The target is bacterial holo-[acyl-carrier-protein] synthase, the enzyme that attaches the phosphopantetheine arm to acyl carrier protein. The site is mainly a face of beta strands, where greasy side chains lie among serines, with charged residues around the rim. The binder is a 121-residue nanobody. All structures and outcomes here come from computation, and none has been measured.

Target sequence: MIKSGLSIVETKEIETLKPLEKFFTKSEIEESKRKIQSLAGKLAGKKSFLIAAGINNVDILNKIEIKKRSSGKPYIKINDFSIKKNLEEKCISISISHIEKFAVAFCLIYDKKETGIP

Starting nanobody: QVQLVESGGRLVQTGGSLRLSCAASGDTFSILVTGWFRQAPGKEREFVAAIAWIGGIPYYADSVAGRFTISRDNAKNTVALQMNSLKPEDTAIYYCAALARGRGDRPFFYWGQGTQVTVSS

Predicted starting complex, target first:
């Protein structure tokens, strides 16, 4: 079974998120240097993951983190034990892009034995 | 490497209906999401609707939810936007857009040239 989620975040929305620590990890805030474009990408990525995972609880946004591999490709680090255990046999693919005043993210969650996923 | 061609924009009366179509060609296996943005005169471009290539889950802006329906036909690589109960506020150039993986797995947006929708009083 392949699950997907799409999130579109207007970059100005970041200005209304207070305190930032409710929505981002300390590492995310430091890495972004509090820039709204970078934070919007991280928020879009995390929201796309919640949608794909079927998680309605947004209070965990600061317990999941968008990180980058050495290639620059984003991935999600899950710091919540329950979610991490429920998804331990799944692959998670996150794509993040920016266009004008929006950050757009798309997440796929699929079994490790799936093939042909982009 | 993805080309998008819109069609169907025209003048319609308030309360009317219109169907837009977007045909994708090129590296269509790389497409993750296809959808629509619009830009009204003097305003910034805004999101309208999108549909995931895998799973087919649609997404709508609040301003069009319940009035517009997005659908896709994978066999024809087309995405359609059915627009009902049109209002003068829906007047805009409608752009088809696709989020696709480019070379090196980096996501990239592709845009069509746009199609004009005009809703008269």
């Amino acid at each position: 079974m392949i699950k997907s989620g799409l999130s579109i975040v207007e970059t100005k929305e970041i200005e209304t998120l207070k305190p930032l620590e409710k929505f981002f990890t300390k590492s995310e805030i430091e890495e972004s240097k509090r820039k709204i474009q970078s934070l919007a990408g991280k928020l879009a990525g995390k929201k796309s993951f919640l949608i794909a995972a079927g998680i309605n609880n947004v209070d965990i946004l600061n317990k999941i983190e968008i990180k980058k591999r050495s290639s620059g490709k984003p991935y999600i680090k899950i710091n919540d034990f329950s979610i991490k255990k429920n998804l331990e046999e799944k692959c998670i693919s996150i794509s993040i892009s920016h266009i004008e005043k929006f950050a757009v993210a798309f997440c796929l969650i699929y079994d490790k034995k799936e093939t042909g996923i982009p | 490497q993805v080309q998008l061609v819109e069609s169907g924009g025209r003048l319609v009366q308030t309360g009317g209906s219109l169907r837009l179509s977007c045909a994708a060609s090129g590296d269509t296996f790389s497409i993750l999401v296809t959808g629509w943005f619009r830009q009204a005169p003097g305003k910034e471009r805004e999101f309208v609707a999108a549909i995931a290539w895998i799973g087919g889950i649609p997404y709508y802006a609040d301003s069009v939810a319940g009035r517009f329906t997005i659908s896709r036909d994978n066999a024809k690589n087309t995405v359609a936007l059915q627009m009902n109960s049109l209002k003068p506020e829906d007047t805009a150039i409608y752009y088809c857009a696709a989020l696709a993986r480019g070379r090196g797995d980096r996501p990239f947006f592709y845009w069509g040239q746009g199609t004009q929708v005009t809703v008269s009083s």

Numbering runs sequentially along each chain, with no antibody scheme. In the starting model, the binder's CDR1 and CDR2 cover target I2, L6 and F106, while CDR3 lies across target S95, S97, I99 and V104. The framework joins in: binder F37, F47 and W111 meet target F102, I8 and I99, and binder E44 and R45 form salt bridges with target K101 and E100. Every swap is in the binder, and each trial is compared with the incumbent, the best design so far.

Trial 1, F109->Q, is predicted to be harmful. In the incumbent, this CDR3 phenylalanine rests against target S97, I99 and V104. With glutamine, the model finds no reliable placement for the nanobody. A flexible polar amide is probably a poor cover for the two branched hydrophobic side chains.

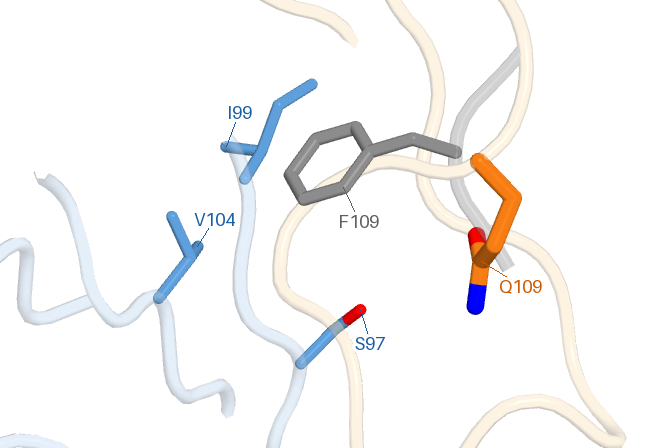
F109->Q laid onto the earlier design's pose beside target S97, I99 and V104, with the old side chain gray, the new one orange and target residues blue. These views use one predicted model apiece and draw its polar contacts as dashes; the discussion ignores those that don't recur across predictions.

Trial 2 combines Y59->N + F109->V, and the pair is predicted to be tolerated, with no clear change. In CDR2, asparagine keeps the tyrosine's hydrogen bond to the target L6 backbone and touches L6 and I8 instead of G5 and L6. Valine reaches only target I99, but that remnant of hydrophobic contact may be enough to hold the pose. The starting design stays the incumbent.

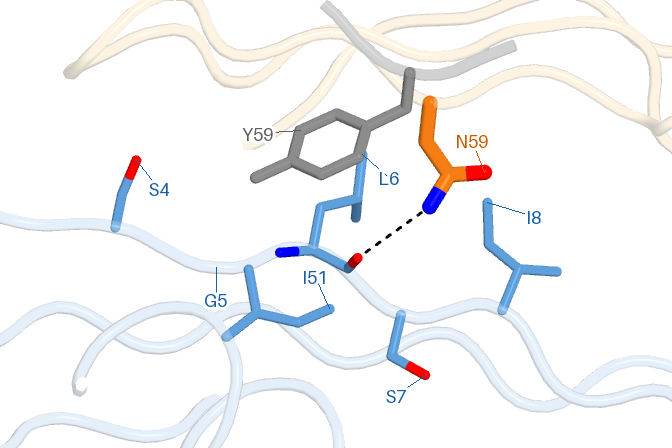
Y59->N with target S4, G5, L6, S7, I8 and I51.

In trial 3, I54->W + L99->Q is predicted to be damaging. Binder I54 in CDR2 lies against target I2, and binder L99 in CDR3 only grazes target S97, V104 and F106. The variant has no dependable docked structure. The indole may be too bulky, or the amide unwelcome near a greasy surface, but the two effects cannot be separated.

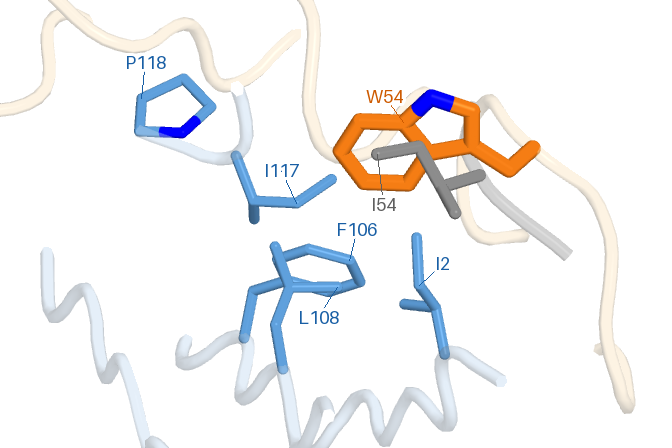
I54->W with target I2, F106, L108, I117 and P118.

F109->S, in trial 4, is predicted to be harmful. The ring that covers target S97, I99 and V104 gives way to a small hydroxyl group, and the binding pose becomes uncertain. Serine and glutamine differ in size yet fare alike, which suggests that the position needs nonpolar surface.

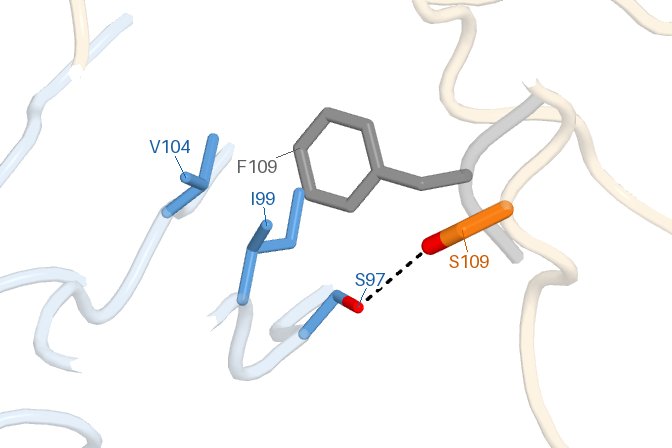
F109->S with target S97, I99 and V104.

Trial 5 makes V33->A + L99->G, a combination predicted to be damaging. Binder V33 in CDR1 sits against target L6 and F106, and binder L99 skims the neighbouring V104 and F106. After both are trimmed, the complex cannot be modelled with confidence. Lost filling over this patch is a plausible cause, though glycine could also loosen CDR3.

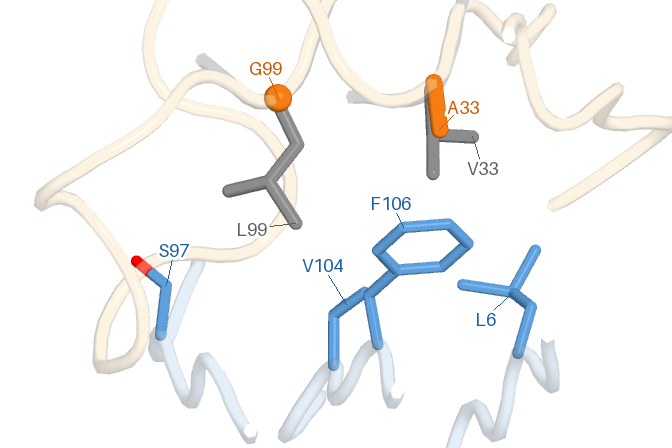
V33->A + L99->G laid onto the earlier design's pose, with target L6, S97, V104 and F106.

For trial 6, A52->L + D105->L is predicted to be harmful. Binder A52 in CDR2 nestles against target F106, and binder D105 in CDR3 forms a salt bridge with target K73. No trustworthy pose emerges for the variant. One leucine may crowd a space suited to a methyl group, while the other removes a charge pair, and either could be responsible.

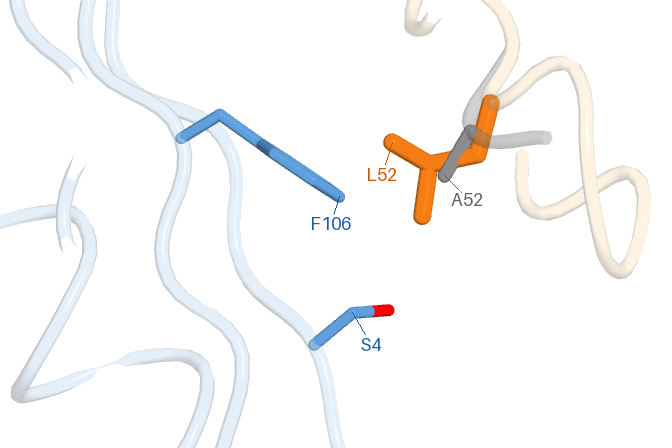
A52->L with target S4 and F106.

Trial 7, F109->W, is predicted to be advantageous. Tryptophan keeps the phenylalanine's contact with target I99 and V104 and adds hydrogen bonds to target S97 and the H98 backbone. A broad ring with a polar NH seems well matched to a spot where greasy side chains adjoin hydrogen-bonding groups. Elsewhere, binder F47 gains target F102 and binder Y59 bonds to the target I8 backbone, while binder I54 leaves target I2. W109 is carried forward.

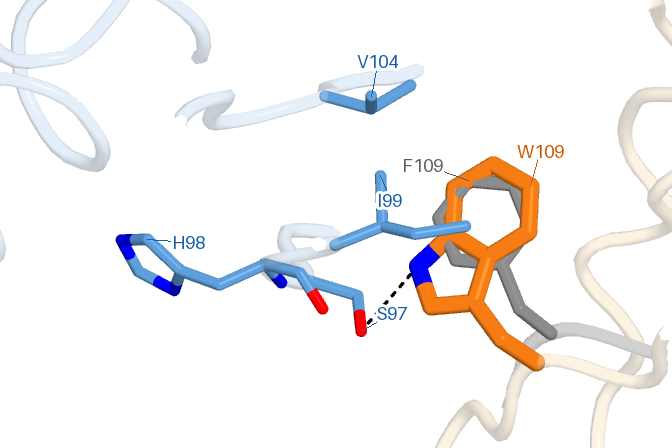
F109->W with target S97, H98, I99 and V104.

Trial 8 brings W53->R + I57->P, both in CDR2, and is predicted to be helpful by a large margin. Binder W53 has no lasting target contact, and its replacement only brushes target P118. Binder I57 skims target S4 and L6, whereas proline settles against the helix residue I51 of the target.

The backbones of binder G55 and G56 now hydrogen-bond to target S4, and binder L32 reaches target P118. Proline may stiffen the loop in a shape that presents its backbone well, and arginine may suit an exposed position better than tryptophan. Neither swap is isolated, and both enter the incumbent.

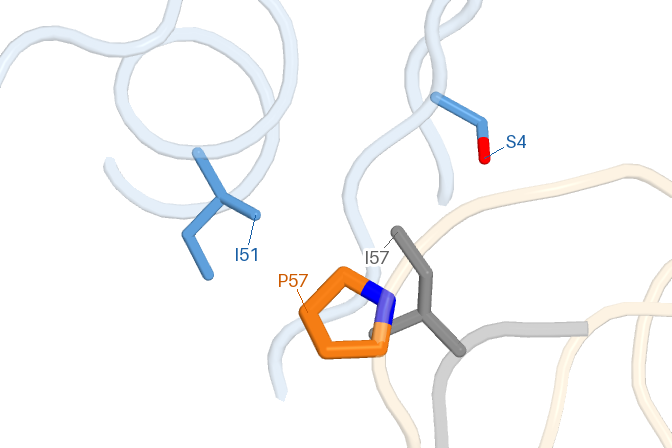
I57->P with target S4 and I51.

In trial 9, the CDR3 pair L99->M + R101->K is predicted to be advantageous. Binder L99 by now contacts target S97, and the longer, flexible methionine extends to V104 as well. Binder R101 hydrogen-bonds to target S95 and the P118 backbone, but holds its positive charge close to target K73. Lysine keeps the backbone bond, gives up the one to S95 and no longer shows that close approach of like charges. Better filling, less repulsion or both could explain the gain, and both swaps are kept.

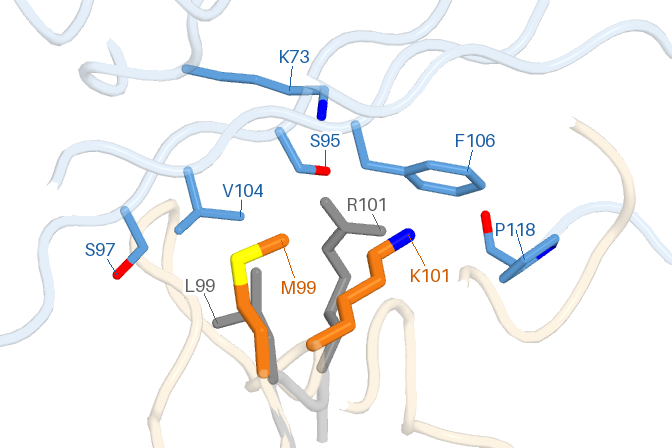
R101->K + L99->M with target K73, S95, S97, V104, F106 and P118.

Trial 10, V33->F + P57->V, is predicted to be harmless but no real advance. Phenylalanine retains the valine's contacts with target L6 and F106 and adds V104. At binder position 57, valine loses target I51 and hardly meets S4, and the backbone bonds from binder I54 and G55 to target S4 disappear. A gain in CDR1 may be offsetting a loss in CDR2. Neither swap is retained.

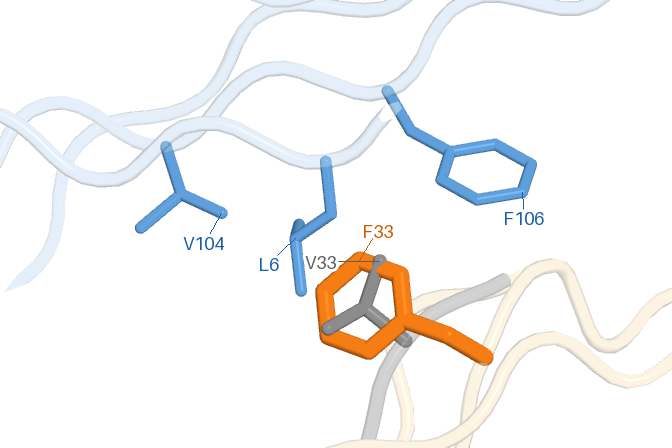
V33->F with target L6, V104 and F106.

G55->T + M99->L, tested in trial 11, is predicted to be damaging. Threonine preserves the glycine's backbone bond to target S4 and adds contact with target I2. However, binder I54 loses its own bond to S4, and binder P57 comes off target I51. Leucine meets target S97 but falls short of V104. Both loops appear less well seated, so the blame cannot be assigned to one swap.

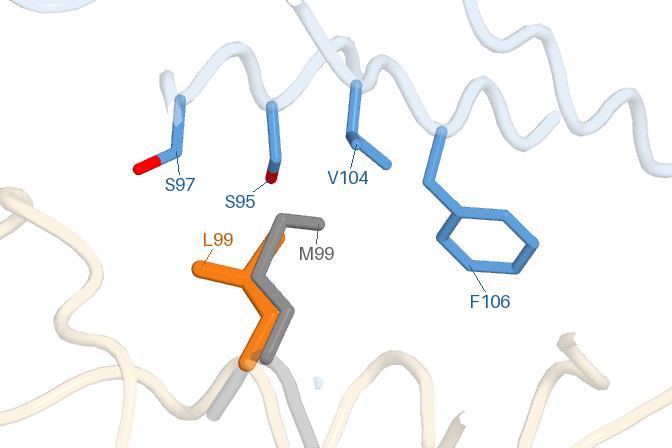
M99->L with target S95, S97, V104 and F106.

Trial 12 tests D105->E, which is predicted to be tolerated and leaves the design about level. In the incumbent, the aspartate leans against target K73 without the starting model's salt bridge. The longer glutamate finds no steady partner, although binder P107 gains a backbone bond to target S97. The contact with K73 seems to contribute little at this stage, and D105 stays.

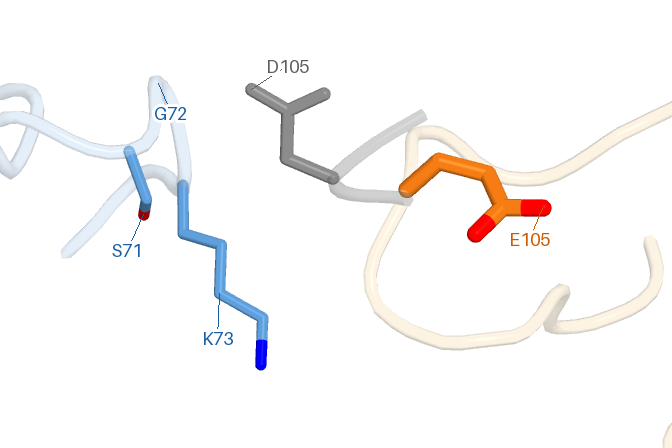
D105->E with target S71, G72 and K73.

In trial 13, Y59->D is predicted to be harmless, with no clear gain. Tyrosine lies along target L6, S7 and I8 and hydrogen-bonds to the I8 backbone. Aspartate keeps that bond and the I8 contact while giving up the rest. As with asparagine earlier, a small side chain able to bond to the strand's backbone appears sufficient. The incumbent is unchanged.

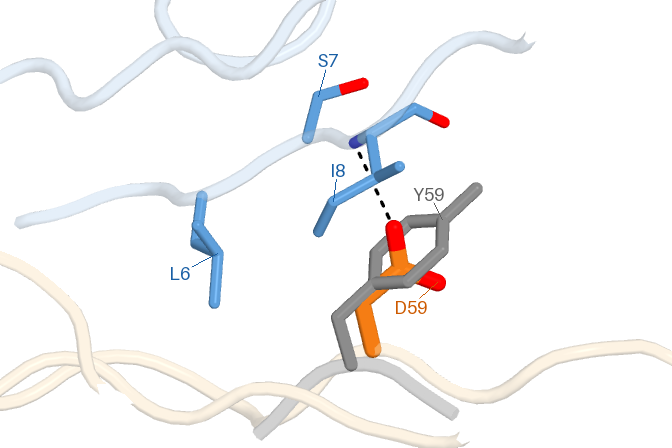
Y59->D with target L6, S7 and I8.

Trial 14, G55->W, is predicted to be harmful. Like threonine, tryptophan keeps the backbone bond to target S4 and touches target I2. Again binder I54 loses its bond to S4 and binder P57 loses target I51, and this time I54 also leaves target P118. Two very different side chains bring similar losses, suggesting that this turn depends on glycine's compactness or backbone freedom.

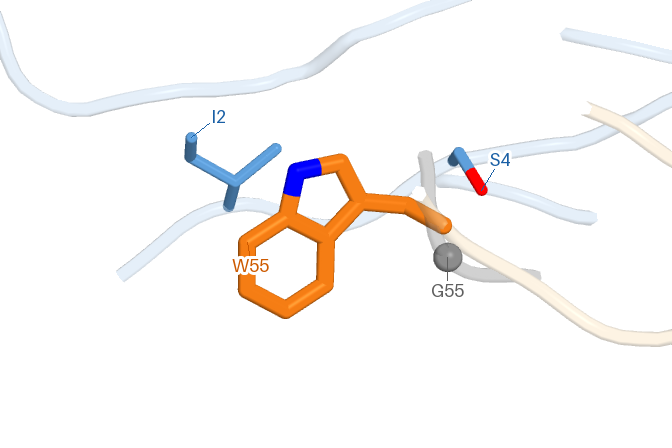
G55->W with target I2 and S4.

With D105->N, trial 15 is predicted to be neutral. Asparagine stays against target K73 and adds hydrogen bonds to the side chain and backbone of target S71. These bring no evident benefit, perhaps because bonds at an exposed rim largely replace bonds to water. The negative charge looks dispensable here, but the swap is not adopted.

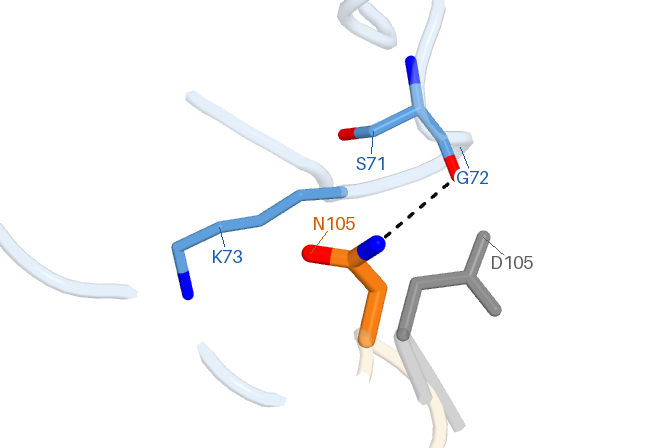
D105->N with target S71, G72 and K73.

Trial 16 joins Y59->D + P107->H and is predicted to be helpful. Aspartate again holds target I8 through side-chain contact and a bond to its backbone. In CDR3, binder P107 touches only target S97, whereas histidine spans S95 and S97. Binder I54 shifts onto target F106, giving up P118 and its bond to S4.

Since Y59->D alone makes no clear difference, histidine is the likely source of the gain, at least alongside D59. Its flat, polar ring may suit the serine surface. Both swaps are kept.

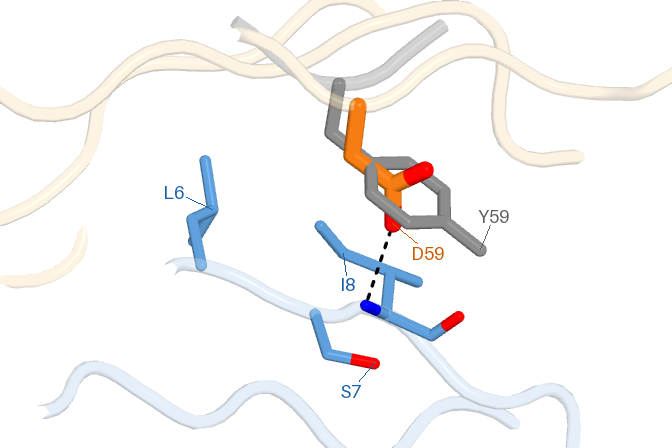
Y59->D with target L6, S7 and I8.

This design is the best overall, and is predicted to bind far better than the start, with a confidently modelled interface. It carries W53->R + I57->P + Y59->D + L99->M + R101->K + P107->H + F109->W.

Final nanobody: QVQLVESGGRLVQTGGSLRLSCAASGDTFSILVTGWFRQAPGKEREFVAAIARIGGPPDYADSVAGRFTISRDNAKNTVALQMNSLKPEDTAIYYCAAMAKGRGDRHFWYWGQGTQVTVSS

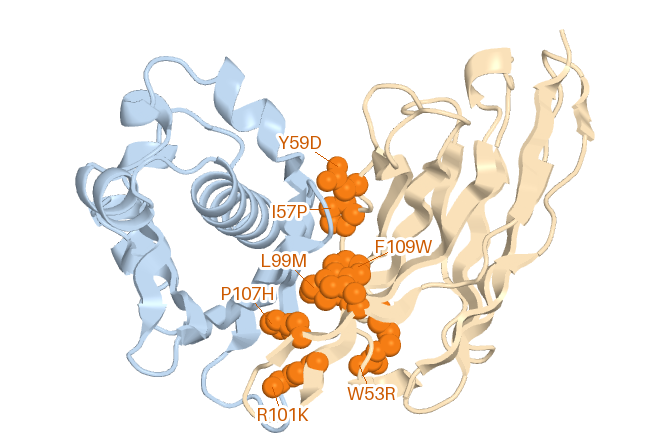
The whole final complex, with the target pale blue, the binder pale orange and side chains that differ from the start as orange spheres.

The predictions favor a binder that covers this target's hydrophobic strand residues while meeting the polar groups between them. Over target I99 and V104, binder position 109 needs a hydrophobic side chain, best of those tried a tryptophan that also bonds to target S97. Methionine at binder 99 and histidine at 107 extend that cover toward target V104 and S95. Binder V33, A52 and I54 surround target F106. The framework aromatics F37, F47 and W111 and the salt bridges from E44 and R45 remain in the final model, though no trial tests them.

In CDR2, the models favor glycine at binder 55, with its backbone and that of G56 bonded to target S4. The favored loop also has arginine at 53 and proline at 57, the latter against target I51. Binder 59 accepts a large or small hydrogen-bonding side chain, and 105 accepts aspartate, glutamate or asparagine.

The clearest things to avoid are glutamine or serine at binder 109 and bulk at 55. On the weaker evidence of paired swaps, the predictions also discourage trimming 33 and 99 together, enlarging 52 or 54, putting a polar group at 99 or a greasy one at 105, and holding positive charge close to target K73.